The target is an N-acetyltransferase from Uruburuella: MRNIQHQPEQHRFALMKDDEEIGYIEYRQNNGGWEITETRIMPDFRGQSLARLLVDHVISEADRQGLAISASCDYAEEVLARSGRG

The starting binder is a nanobody, numbered sequentially along its chain: QVQLQESGGGLVQPGGSLRLSCAASGLTSRNAIMGWFRQAPGKEREFVAMIVWFGGGADYADSVKGRFTISRDNGKNTVYLQMDSLKPEDTAVYYCAASEELSYYYSEPESYDSWGQGTQVTVSS

All structures here, and the direction of every change in binding, are computational predictions that no measurement has confirmed.

## Trial 1: Tyr104 and Tyr106

With serine in place of Tyr104 and asparagine in place of Tyr106, both in the nanobody's CDR3 loop, predicted affinity falls sharply. Tyr104 pairs backbone to backbone with the target's Ile4, lies against His6 and His57, and hydrogen-bonds to Glu61. Tyr106 covers the target's Arg2, Asn3, Leu53 and His57. The variant has no reliable placement, probably because small polar groups cannot fill the space of aromatic rings. The starting design remains the running best.

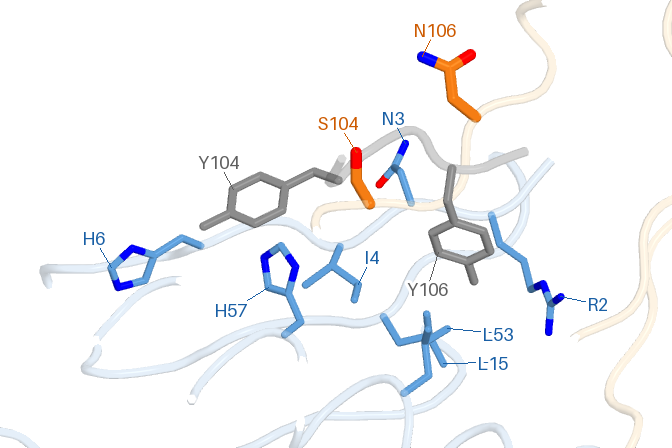
Serine at 104 and asparagine at 106 near the target's Arg2, Ile4, Leu53 and His57, with old side chains gray, new ones orange and target residues blue. In every panel, a dashed line is a polar contact in that particular model; some don't hold up in repeat predictions, and the text doesn't count them.

## Trial 2: Gly57

Alanine in place of Gly57, in CDR2, is predicted to bind far worse. The glycine's backbone hydrogen-bonds to Asp56 on a target helix, and with just a methyl group added, the model cannot settle on a complex. The loop may need glycine's close approach or its unusual backbone freedom.

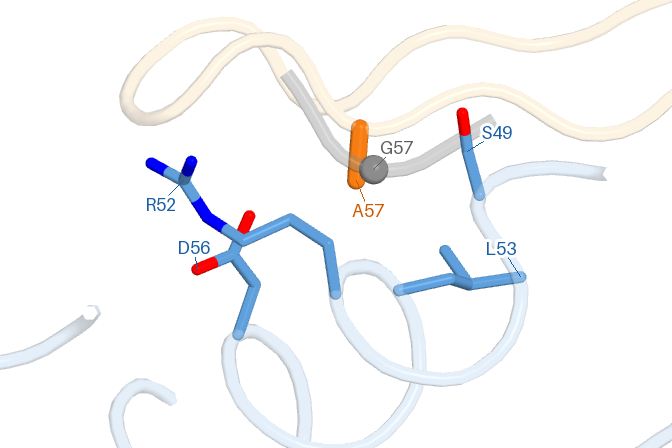
Alanine at 57 beside the target's Arg52, Leu53 and Asp56.

## Trial 3: Gly56 and Tyr104

Aspartate in place of Gly56, together with leucine in place of Tyr104, makes the nanobody much less likely to bind, by the model. Gly56, in CDR2, only grazes the target's Ser49, Arg52 and Asp56. No dependable structure emerges, and either swap could be responsible: aspartate brings negative charge near the target's Asp56, while leucine lacks a hydroxyl for its Glu61.

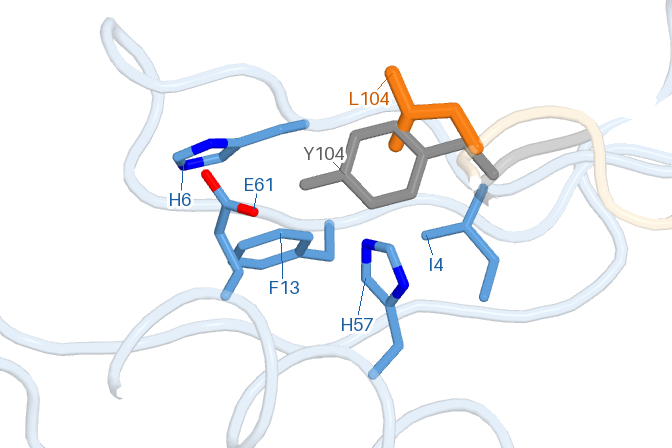
Leucine at 104 among the target's Ile4, His6, His57 and Glu61.

## Trial 4: Gly57

Predicted affinity falls steeply with tryptophan in place of Gly57. The backbone link to the target's Asp56 gives way to an uncertain binding arrangement. Since alanine also fares badly, tryptophan's bulk may be only part of the trouble, and losing glycine may be costly in itself.

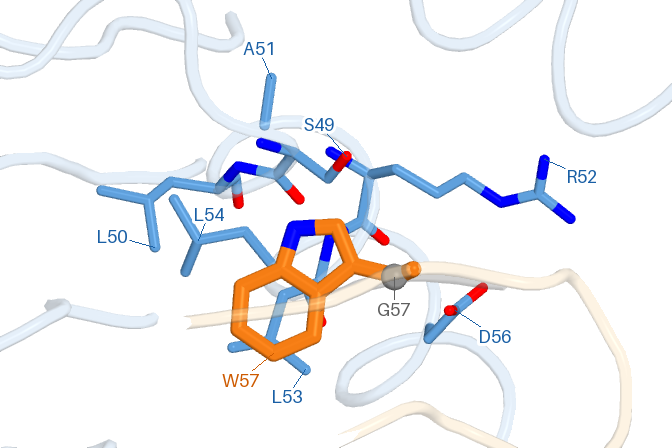
Tryptophan at 57, laid onto the earlier pose near the target's Arg52, Leu53 and Asp56.

## Trial 5: Leu102 and Tyr105

Glutamate in place of Leu102 and methionine in place of Tyr105, both in CDR3, give a design predicted to bind far worse. Leucine rests against the target's Asp56, His57 and Ser60; glutamate keeps only His57, adding a hydrogen bond to it. Methionine retains tyrosine's contact with the target's Asn3 and also reaches Met1. Nearby, the binder's Ser103 and Tyr106 lose their hold on His57, and Tyr106 picks up Ile4. Negative charge may suit this acidic helix poorly, though the swaps cannot be judged separately.

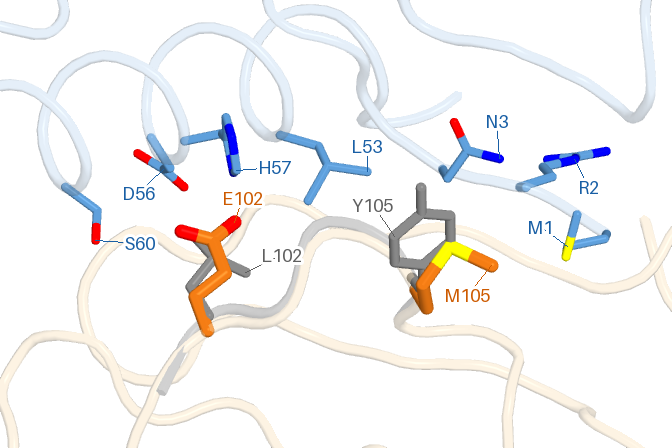
Glutamate at 102 and methionine at 105, with the target's Met1, Asn3, Asp56, His57 and Ser60.

## Trial 6: Gly56

With asparagine in place of Gly56, the nanobody is predicted to bind worse. Asparagine leans on the target's Arg52, which glycine only brushes, but the neighbouring binder residue Gly55 loses its backbone hydrogen bond to that arginine. The side chain seems to disturb the loop more than its new contact is worth.

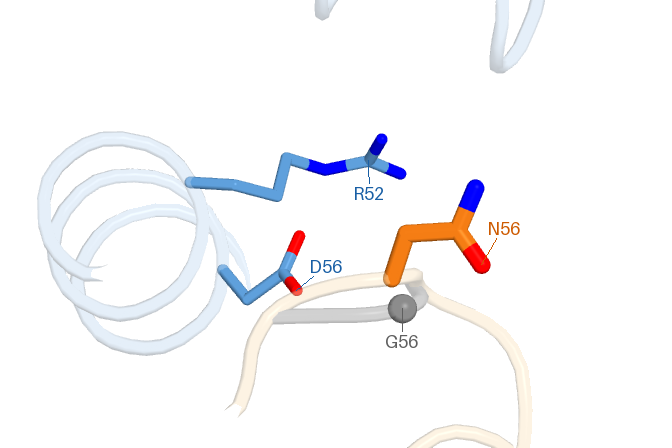
Asparagine at 56 next to the target's Arg52 and Asp56.

## Trial 7: Leu102

Asparagine in place of Leu102 makes the design more likely to bind, by the model. It gives up leucine's contact with the target's Asp56 but stays against His57 and Ser60, hydrogen-bonds to His57, and links its backbone to Arg64. The binder's Tyr104 gains contact with the target's Phe13 and Glu61, and Tyr106 with Ile4, while Ser103's hydrogen bond and Tyr106's contact with His57 disappear.

Glutamate also bonded to His57, so that bond alone is no guarantee. A short, neutral amide plausibly fits this polar patch better. This design becomes the running best, and Asn102 carries forward.

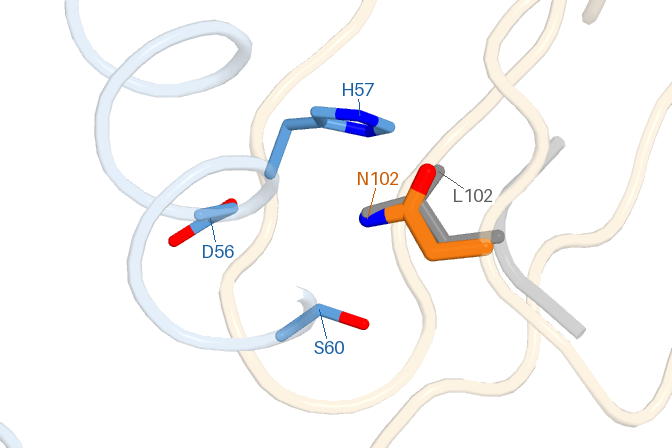
Asparagine at 102 facing the target's Asp56, His57 and Ser60.

## Trial 8: Ser103 and Ser107

Arginine in place of Ser103 and leucine in place of Ser107, both in CDR3, send predicted affinity far below the running best. Ser103 now hardly meets the target's His57, whereas Ser107 sits against its Arg2 and hydrogen-bonds to that residue's backbone. The model finds no trustworthy fit. Leucine's side chain cannot make such a bond, although the arginine may contribute too.

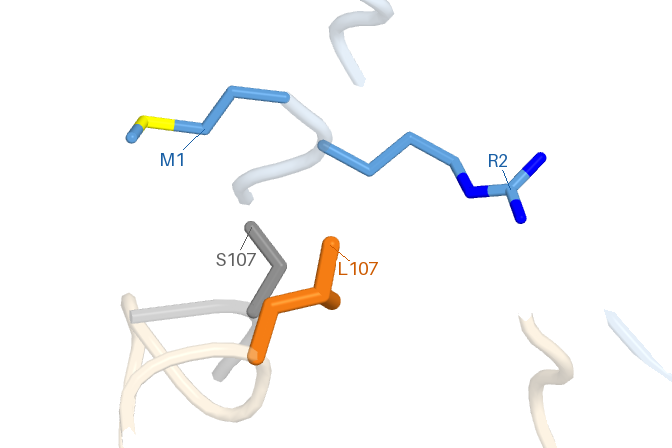
Leucine at 107 by the target's Met1 and Arg2.

## Trial 9: Ser107

The variant with tryptophan in place of Ser107 is predicted to bind much worse. Serine's hydrogen bond to the target's Arg2 backbone is traded for a large ring, and the complex is no longer well defined. There is probably little room at this edge of the target's strand.

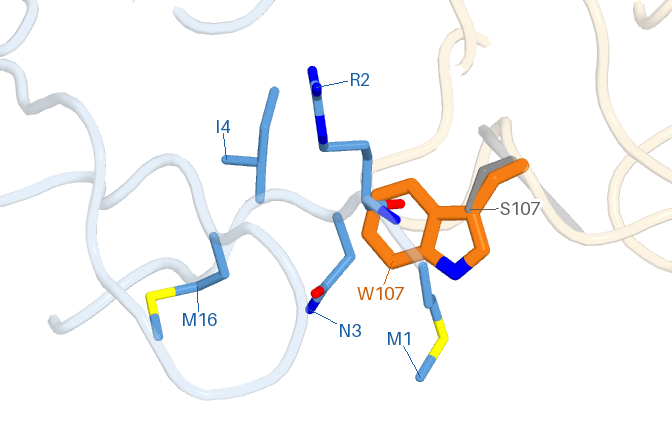
Tryptophan at 107, overlaid on the earlier pose with the target's Met1, Arg2 and Asn3.

## Trial 10: Ser107

Histidine in place of Ser107 leaves the nanobody far less likely to bind, by the model. Histidine can form hydrogen bonds, yet it yields no convincing placement to replace serine's fit against the target's Arg2. Polarity alone appears insufficient, and serine's short reach probably matters.

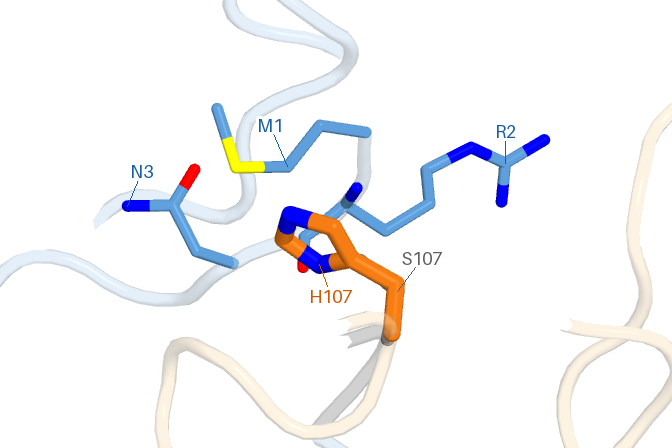
Histidine at 107, set on the earlier pose beside the target's Met1, Arg2 and Asn3.

## Trial 11: Tyr104

Predicted affinity drops a long way with isoleucine in place of Tyr104. In the running best, this tyrosine spans the target's Ile4, Gln5, His6, Phe13, His57 and Glu61, with hydrogen bonds to Ile4 and Glu61. Isoleucine leaves the docking unresolved. This lone swap suggests that a hydrophobic side chain is not enough without the flat ring and its hydroxyl.

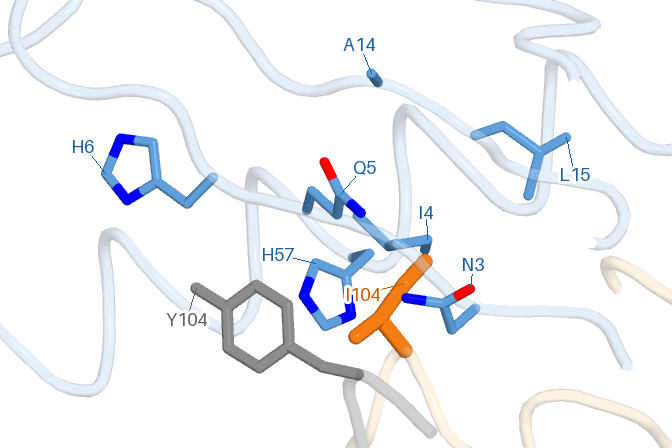
Isoleucine at 104, superimposed on the earlier pose near the target's Ile4, Gln5, His6 and His57.

## Trial 12: Asp59 and Tyr104

A design with leucine in place of both Asp59 and Tyr104 is predicted to bind far worse. Asp59, in CDR2, forms a salt bridge with the target's Arg2 and touches Leu50. Leucine cannot pair with that charge, and the model offers no firm structure. Losing Tyr104 could be enough by itself, so the value of Asp59 stays open.

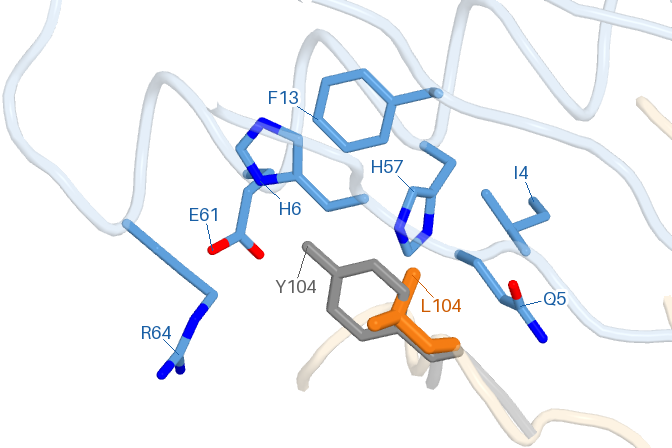
Leucine at 104 with the target's Ile4, His6, Phe13, His57 and Glu61.

## Trial 13: Gly56

With lysine in place of Gly56, binding is much less likely, by the model. Glycine merely skims the target's Arg52 and Asp56, but lysine leaves the binder without a credible position. Neutral asparagine also lost ground here, which suggests that the loop's shape depends on glycine, with repulsion from Arg52 a possible extra cost.

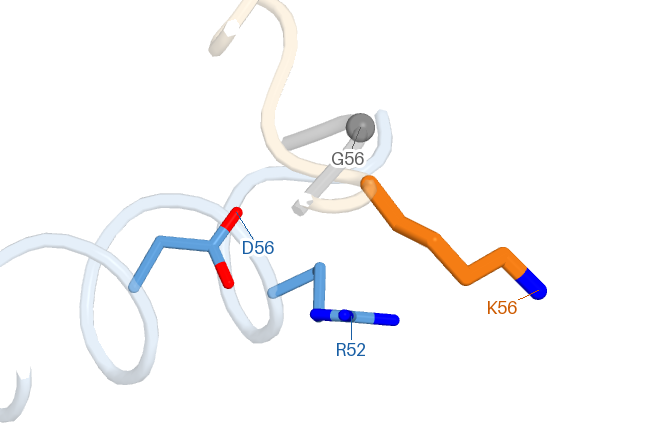
Lysine at 56, placed on the earlier pose by the target's Arg52 and Asp56.

## Trial 14: Arg30

Glutamine in place of Arg30, in CDR1, brings a large fall in predicted affinity. Arginine has only glancing contact with the target's Ser83, Gly84 and Gly86, yet the variant cannot be placed with confidence. The contacts do not explain this result.

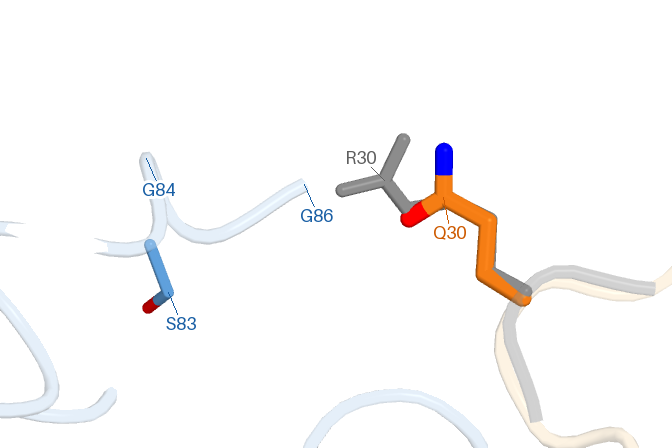
Glutamine at 30, laid onto the earlier pose near the target's Ser83, Gly84 and Gly86.

## Trial 15: Tyr106

The nanobody is predicted to bind much worse with histidine in place of Tyr106. Tyrosine lies across the target's Arg2, Asn3, Ile4, Leu15 and Leu53, and histidine produces no assured fit. Like asparagine earlier, it is smaller and more polar, and probably covers this partly hydrophobic patch poorly.

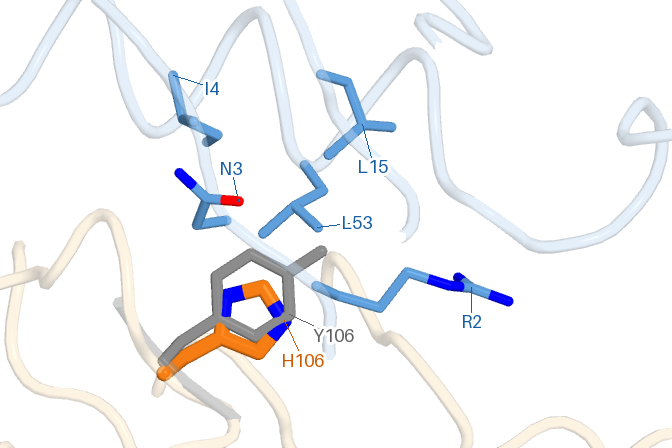
Histidine at 106, overlaid on the earlier pose with the target's Arg2, Ile4, Leu15 and Leu53.

## Trial 16: Gly56 and Tyr105

Predicted affinity falls heavily with serine in place of Gly56 and aspartate in place of Tyr105. Glycine is only just in reach of the target's Arg52 and Asp56, and tyrosine rests on its Asn3. The resulting complex is too uncertain to read. A changed CDR2 shape, the missing ring or both could account for the loss.

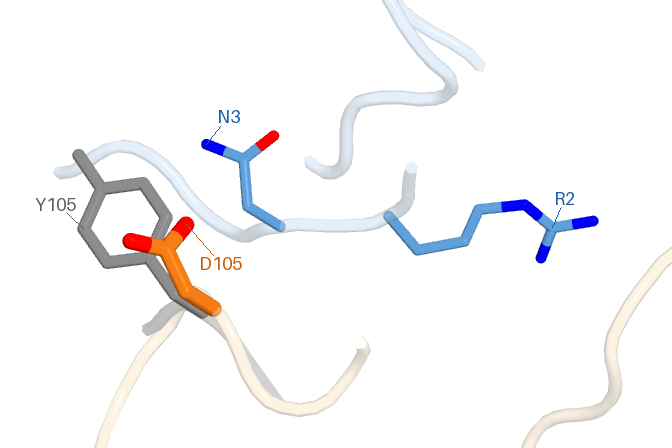
Aspartate at 105, set on the earlier pose beside the target's Arg2 and Asn3.

## Trial 17: Gly55 and Gly57

Arginine in place of Gly55 and serine in place of Gly57 make this CDR2 variant far less likely to bind, by the model. Arginine keeps the backbone bond to the target's Arg52, touches Asp56 and Ile59, and forms a salt bridge with Asp63. Serine hydrogen-bonds to the target's Asp56, as glycine's backbone did, and meets Arg52 and Leu53.

Elsewhere, the binder's Asp59 gains the target's Leu53, but Val52, Tyr106 and Ser107 lose contact with Asp56, Leu15 and Arg2, respectively. The added side chains may shift the whole nanobody, so that attractive local contacts come at a wider cost.

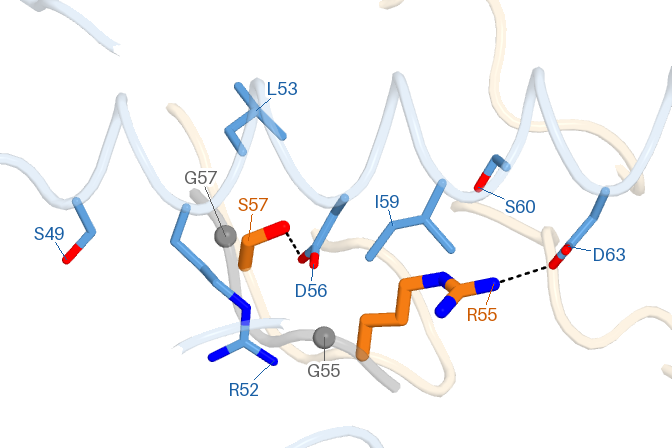
Arginine at 55 and serine at 57 along the target's Arg52, Leu53, Asp56, Ile59 and Asp63.

## Trial 18: Arg30 and Glu101

With tyrosine in place of Arg30 and aspartate in place of Glu101, predicted affinity rises. Where arginine only skirted the target's Ser83, Gly84 and Gly86, tyrosine lies against Arg85, a suitable partner for an aromatic ring. In CDR3, glutamate scarcely reached the target's Arg64, while the shorter aspartate forms a salt bridge with it. Either swap or both may supply the gain, and both are kept in the new running best.

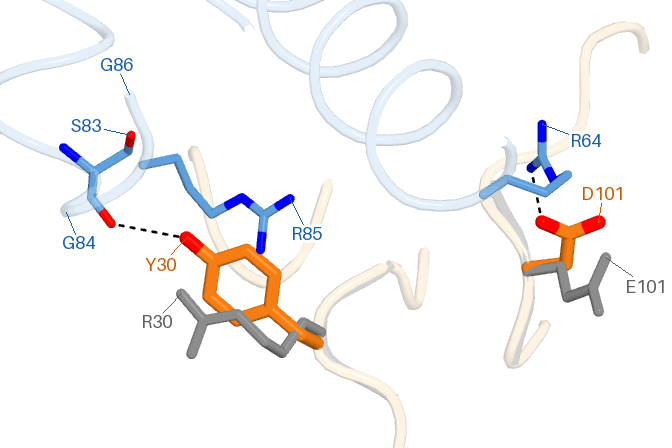
Tyrosine at 30 and aspartate at 101, with the target's Arg64, Ser83 and Arg85.

## What this target wants

The best design overall carries Tyr30, Asp101 and Asn102. It is predicted to bind far better than the start, though its modelled interface is only moderately certain.

Its sequence is: QVQLQESGGGLVQPGGSLRLSCAASGLTSYNAIMGWFRQAPGKEREFVAMIVWFGGGADYADSVKGRFTISRDNGKNTVYLQMDSLKPEDTAVYYCAASEDNSYYYSEPESYDSWGQGTQVTVSS

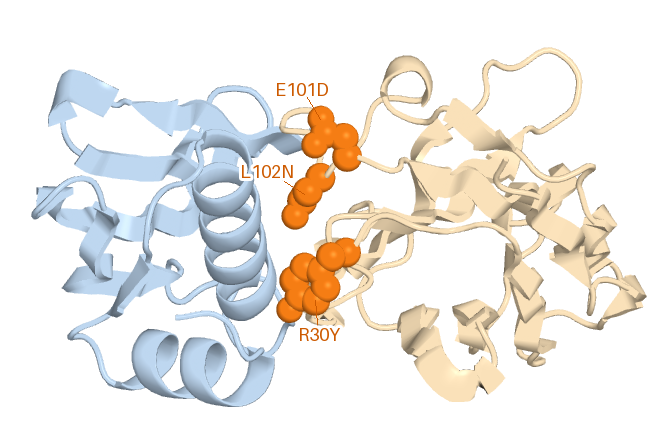
The final complex, with the target pale blue, the binder pale orange and side chains that differ from the start as orange spheres.

The predictions favor a CDR3 that joins the target's first strand to the helix bearing His57. That means tyrosine at binder position 104, reaching from Ile4 to Glu61, tyrosine at 106 over Ile4, Leu15 and Leu53, and a small serine at 107 against the Arg2 backbone. At 102, they favor neutral asparagine beside the target's His57 and Ser60. Tyr30 and Asp101, facing the target's Arg85 and Arg64, are supported as a pair.

In CDR2, the predictions favor glycine at 56 and 57, where the loop hugs the target's Arg52 and Asp56. The binder's Gly55, Asp59 and Tyr105 are sensible to keep, although none was changed alone. Its Asp62 forms modelled salt bridges with the target's Arg2 and Lys17 but is untested.

The swaps to avoid, by the model, are smaller or non-aromatic replacements for Tyr104 and Tyr106, bulk at 107, glutamine at 30, and side chains added to the CDR2 glycines, even when they offer new contacts.